# Nanobody mutations against a bacterial GNAT family N-acetyltransferase

Target, a bacterial GNAT family N-acetyltransferase: MIEVTQNNRETKGEFSANFDGRPAGLMTYSWAGDDKIIIDHTEVEPAYNGKGVGKAMVYKAVEFARENNLKIIPLCPFAKATFQKNEDIRDVL

Starting nanobody, numbered sequentially rather than by an antibody scheme: DVQLQASGGGSVQAGGSLRLSCVASQNIFETSPSGWYRQVPGSQRERVALIFKDYIEYAGSVEGRFTISRDNAKNSIYLQMNNLKPEDSAVYYCRAFGDRVYWGQGTQVTVSS

Modelled complex:
Amino acid sequence: MIEVTQNNRETKGEFSANFDGRPAGLMTYSWAGDDKIIIDHTEVEPAYNGKGVGKAMVYKAVEFARENNLKIIPLCPFAKATFQKNEDIRDVL
Amino acid sequence: DVQLQASGGGSVQAGGSLRLSCVASQNIFETSPSGWYRQVPGSQRERVALIFKDYIEYAGSVEGRFTISRDNAKNSIYLQMNNLKPEDSAVYYCRAFGDRVYWGQGTQVTVSS
């Protein structure tokens, strides 16, 4: 089971993923004004590659953006690729 | 705390150029989203340009005329403003999103017909 939590601060934040209770991934973002965040880094522990950890973090960021009327700038390569592959989340771009 | 100091404003005829500078007391522009905003009396500040790593964005009204840049060695960002128009007249502010939001002092740009 993948559990994603968020720590949102004034100018920066992160999403942290656990896989079956073990740390598995981290995705960081920076605020760029009141209306957008920039996803600038994504990492997944190699032991959890291919288990959907990174995608889960991106989708959690999409939920956050939808709930708060934000736009996402996917600067890191993983986030870019996730938005390229998944049309259903492009509404926050 | 980080201090931001904006400078380079002045008066110019329409069609002219100005270059704004914003120097930081610490290395903040390399690691944080930063940019230029402007405000005319009676209006809210509006974002003119944003820079972070390889990402650059401009307001539509200035795209093609203004260029934002960063010099990490000098802890500075710049706004090169070309082909200035009277509607570009405003107080310009630099802004950075470090450990908290920082604003520079404003610098007046006045473009006459």

Every structure here is a computer model, and every binding outcome is predicted rather than measured.

1. In the starting design, the first parent, CDR3 residue F97 lies against target T11, A32 and G33 and makes a backbone hydrogen bond to target K12. Does F97→I weaken predicted binding? Yes, greatly, so the parent stays. The mutant has no reliable docked position. Isoleucine is hydrophobic too, but probably cannot cover the same surface as a flat ring.

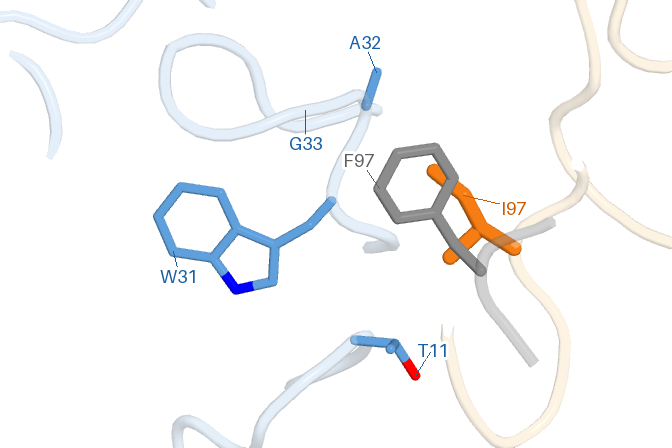
F97→I beside target T11, W31, A32 and G33, with the old side chain gray, the new one orange and target residues blue. Throughout, dashed lines are the polar contacts of just the one model drawn; the text goes by what most predictions agree on, which may be fewer bonds.

2. The binder's Y55, in CDR2, rests on target I73. Does Y55→N make a better or a worse binder? A far worse one, by prediction, and Y55 stays. No convincing complex emerges, plausibly because a short polar amide makes a poor partner for isoleucine.

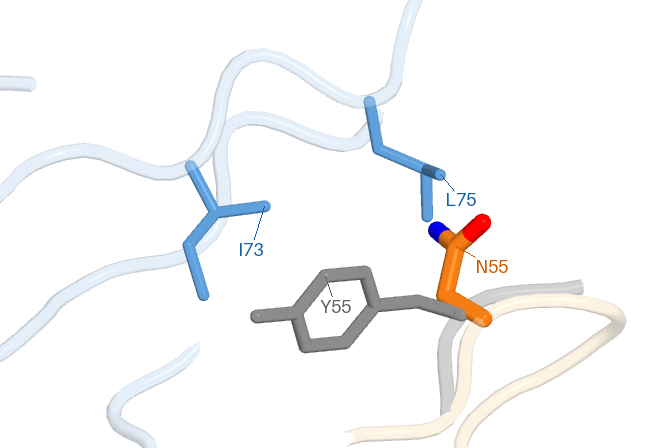
Y55→N overlaid on the parent's pose, with target I73 and L75.

3. Binder E57, also in CDR2, forms a salt bridge with target K36. Is E57→R expected to enhance affinity, reduce it or leave it alone? To reduce it sharply, so E57 is kept. The model cannot place this mutant with confidence. Reversing the charge likely turns attraction to K36 into repulsion.

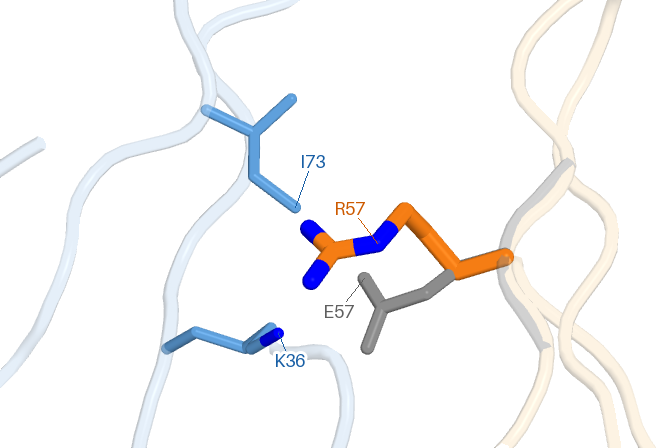
E57→R overlaid on the parent's pose, with target K36 and I73.

4. CDR1 residue P33 touches target S30 and I38. Is P33→V a help, a hindrance or neither? A help to predicted binding, and this mutant becomes the parent. V33 sits against target A32 instead. Binder F97 loses its contact with A32, while binder Y55 gains target I38 and L75. Exchanging rigid proline for another small nonpolar residue may let the loops settle better onto this hydrophobic surface.

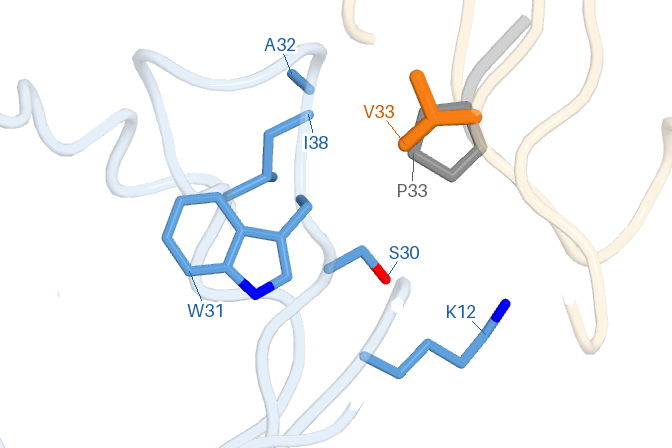
P33→V with target K12, S30, W31, A32 and I38.

5. Binder Y55 now contacts target I38, I73 and L75. Is Y55→R likely to reinforce the interaction? No, it is predicted to undermine it badly, and the parent stands. The mutant finds no dependable binding mode. Arginine has the reach that asparagine lacks, but presumably brings an unwelcome charge to a nonpolar patch.

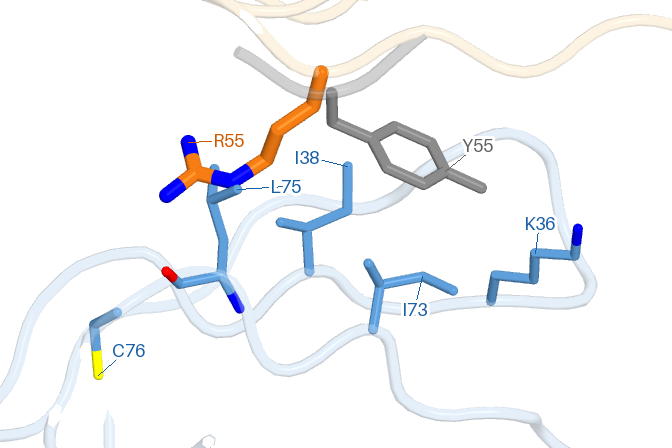
Y55→R overlaid on the parent's pose, with target K36, I38, I73, L75 and C76.

6. In CDR1, T31 only grazes target K12. How does T31→N affect the computed favourability of binding? Hardly at all, so the mutation is not kept. N31 makes a backbone hydrogen bond to K12, but a new bond need not bring a net gain, perhaps because it replaces one to water.

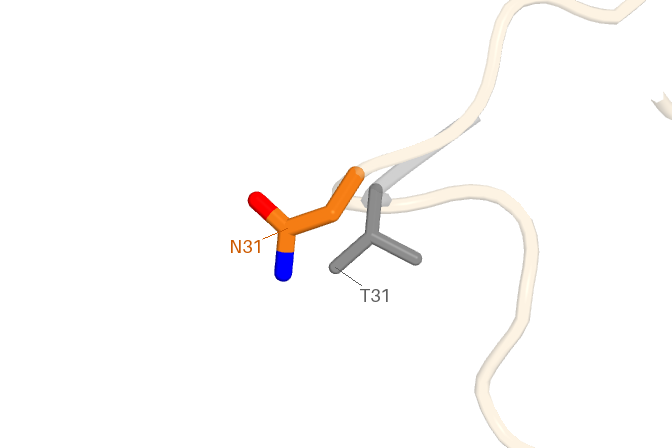
T31→N, with no target residue near enough to be drawn.

7. The next CDR1 residue, S32, also just brushes target K12. Does S32→K weaken predicted binding? Yes, and S32 stays. K32 makes no lasting contact with the target. Elsewhere, binder K53 leaves target L75, Y55 leaves I38, and F97 loses its backbone bond to K12. The longer side chain may disturb how the loops sit, with repulsion from K12 a possible extra cost.

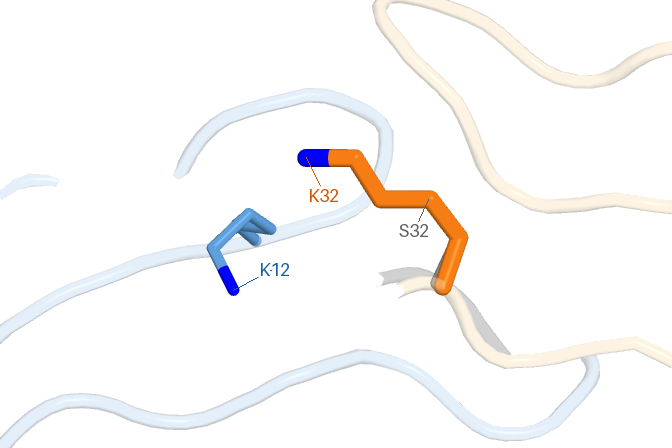
S32→K with target K12.

8. CDR3 residue V101 by now makes only faint contact with target E10 and T11. Does V101→D give a better or a worse binder? A better one in the model, and it becomes the parent. D101 makes a backbone hydrogen bond to E10, and binder F97 regains target A32. An acid beside a glutamate is an unexpected fit, so the gain probably comes from backbone placement or from a polar residue suiting this polar loop.

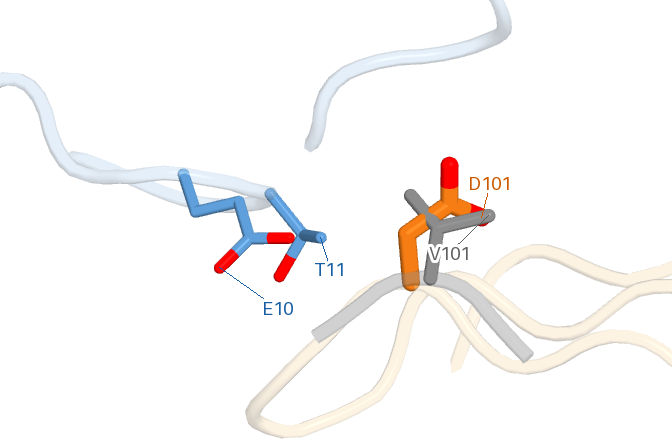
V101→D with target E10 and T11.

9. Binder S32 remains at the fringe of target K12. Is S32→Q affinity-enhancing, affinity-reducing or neutral? It is predicted to be strongly reducing, and the parent is retained. Q32 forms a hydrogen bond to K12, but binder D101 loses its backbone bond to target E10. Glutamine is uncharged, which points to length as the problem it shares with lysine, though the contacts do not explain so large a drop.

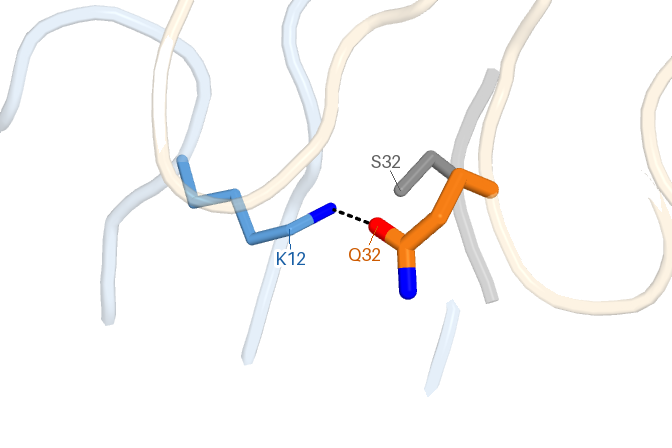
S32→Q with target K12.

10. Binder D101 holds target E10 through a backbone hydrogen bond. What is the verdict on D101→H: help, hindrance or neither? A help, according to the prediction, and this mutant is the new parent. H101 lies against target E10 and T11 in place of that bond, and binder S32 gains a hydrogen bond to target K12. Histidine plausibly stays polar while offering more contact surface and removing a negative charge next to E10.

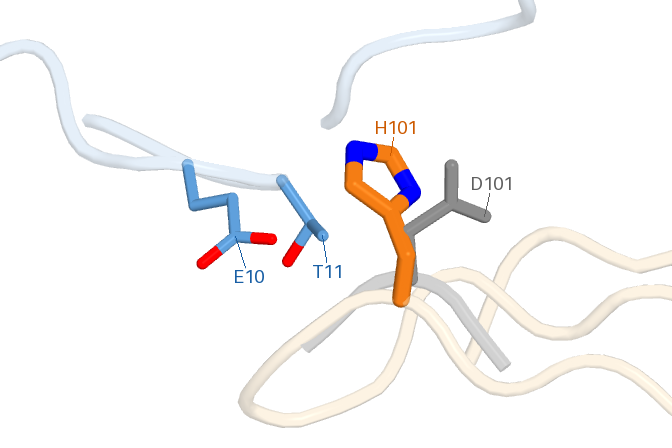
D101→H with target E10 and T11.

11. With H101 in place, binder T31 still scarcely reaches target K12. Is T31→N likely to reinforce the interaction in this setting? No, predicted binding is left about as it is, and T31 stays. N31 also only skims K12, without the backbone bond seen earlier. The position seems too peripheral for the swap to matter.

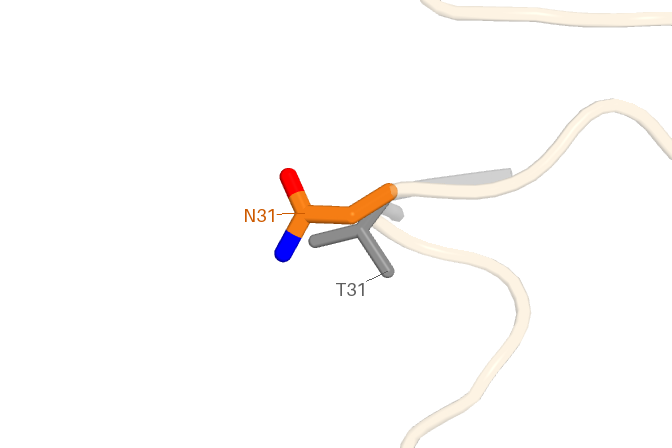
T31→N in the H101 parent, with no target residue near enough to be drawn.

12. Binder S32 now has its hydrogen bond to target K12. How does S32→E affect the computed favourability of binding? It goes down, so the parent is unchanged. E32 forms a salt bridge with K12 and binder H101 gains a backbone bond to target E10, but binder K53 loses target L75. Positive, neutral and negative replacements all fare worse than serine, suggesting that small size matters more here than charge.

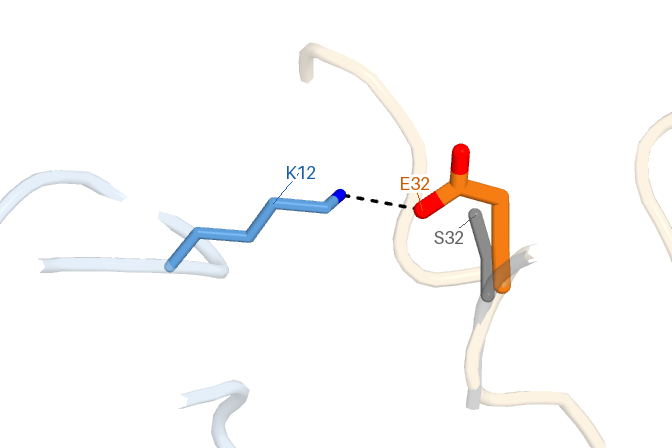
S32→E with target K12.

13. In the current parent, Y55 covers target I38 and I73. Does Y55→L weaken predicted binding? Yes, severely, and tyrosine is kept. The model gives no trustworthy arrangement of the two proteins. Taken with the asparagine and arginine mutants, this suggests that hydrophobicity alone is not enough, and that tyrosine's ring, perhaps with its hydroxyl, is what fits.

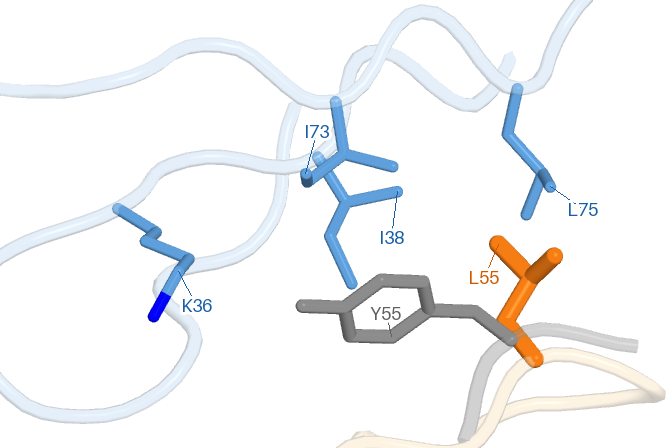
Y55→L overlaid on the parent's pose, with target K36, I38, I73 and L75.

14. CDR2 residue F52 presses against target I38, D40 and L75. Does F52→R make the binder better or worse? Much worse, by prediction, so F52 stays. The mutant's docking is too uncertain to read contacts from. Arginine could in principle pair with D40, but losing the ring against I38 and L75 probably costs more.

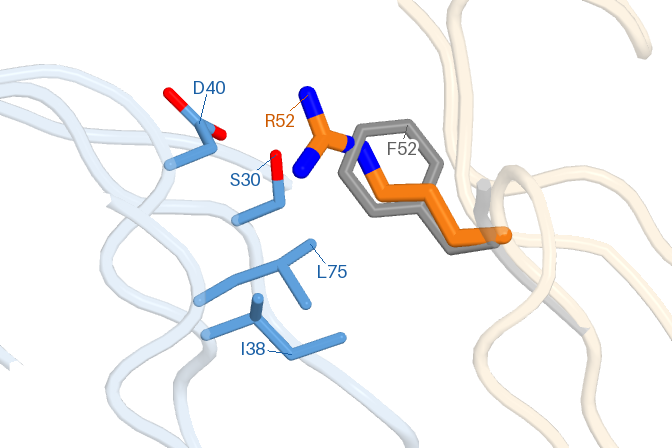
F52→R overlaid on the parent's pose, with target S30, I38, D40 and L75.

15. In CDR3, G98 makes backbone hydrogen bonds to target T11 and K12. Would G98→N raise affinity, lower it or have no effect? It is predicted to lower it greatly, and G98 is retained. N98 keeps the bond to T11 but not to K12. Binder S32 and F97 also lose their bonds to K12, although binder T31 gains one through the backbone. Glycine's lack of a side chain probably permits the close approach or backbone shape that this pairing needs.

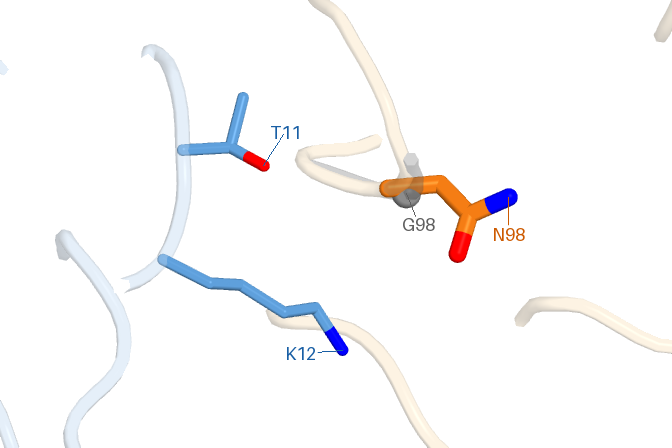
G98→N with target T11 and K12.

16. Binder T31 still has only glancing contact with target K12. Is T31→W a help, a hindrance or neither? Neither, really, in the model, and the parent stays. W31 makes no more contact than threonine, so even this large side chain probably points mostly into solvent.

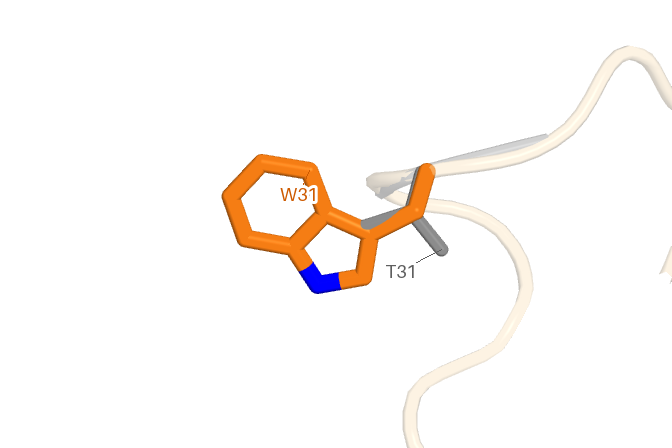
T31→W, with no target residue near enough to be drawn.

The best design overall carries P33→V and histidine at position 101, reached through V101→D and then D101→H. It is predicted to bind far better than the starting nanobody, with a confidently modelled interface.

Final sequence: DVQLQASGGGSVQAGGSLRLSCVASQNIFETSVSGWYRQVPGSQRERVALIFKDYIEYAGSVEGRFTISRDNAKNSIYLQMNNLKPEDSAVYYCRAFGDRHYWGQGTQVTVSS

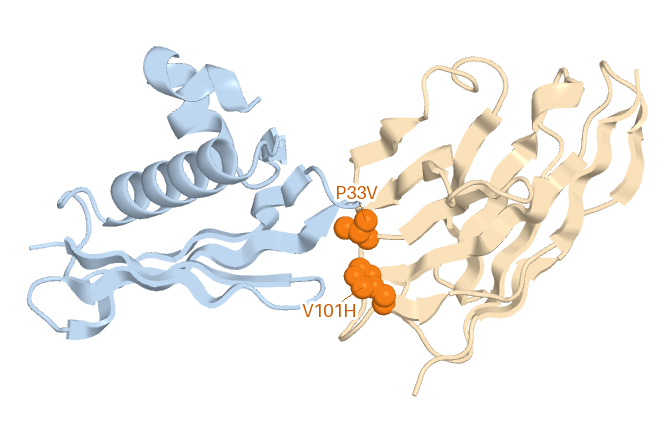
The final complex, with the target pale blue, the binder pale orange and the side chains that differ from the start as orange spheres.

Against this target, the predictions favor aromatic side chains on the strand surface: binder F52 on target I38, D40 and L75, Y55 on I38 and I73, and F97 on W31, A32, G33 and nearby T11. Small nonpolar V33 joins the untested L50 against target A32. An acid at binder position 57 is favored opposite target K36.

Along target E10 to K12, the predictions favor backbone hydrogen bonds from binder F97 and G98, a small serine at 32, and histidine at 101 over aspartate or valine. Position 31 accepts the changes tried but gains nothing from them. They argue against replacing the aromatics with aliphatic, polar or charged residues, placing a positive charge at 57, adding a side chain at 98, or lengthening residue 32, even when that buys a salt bridge.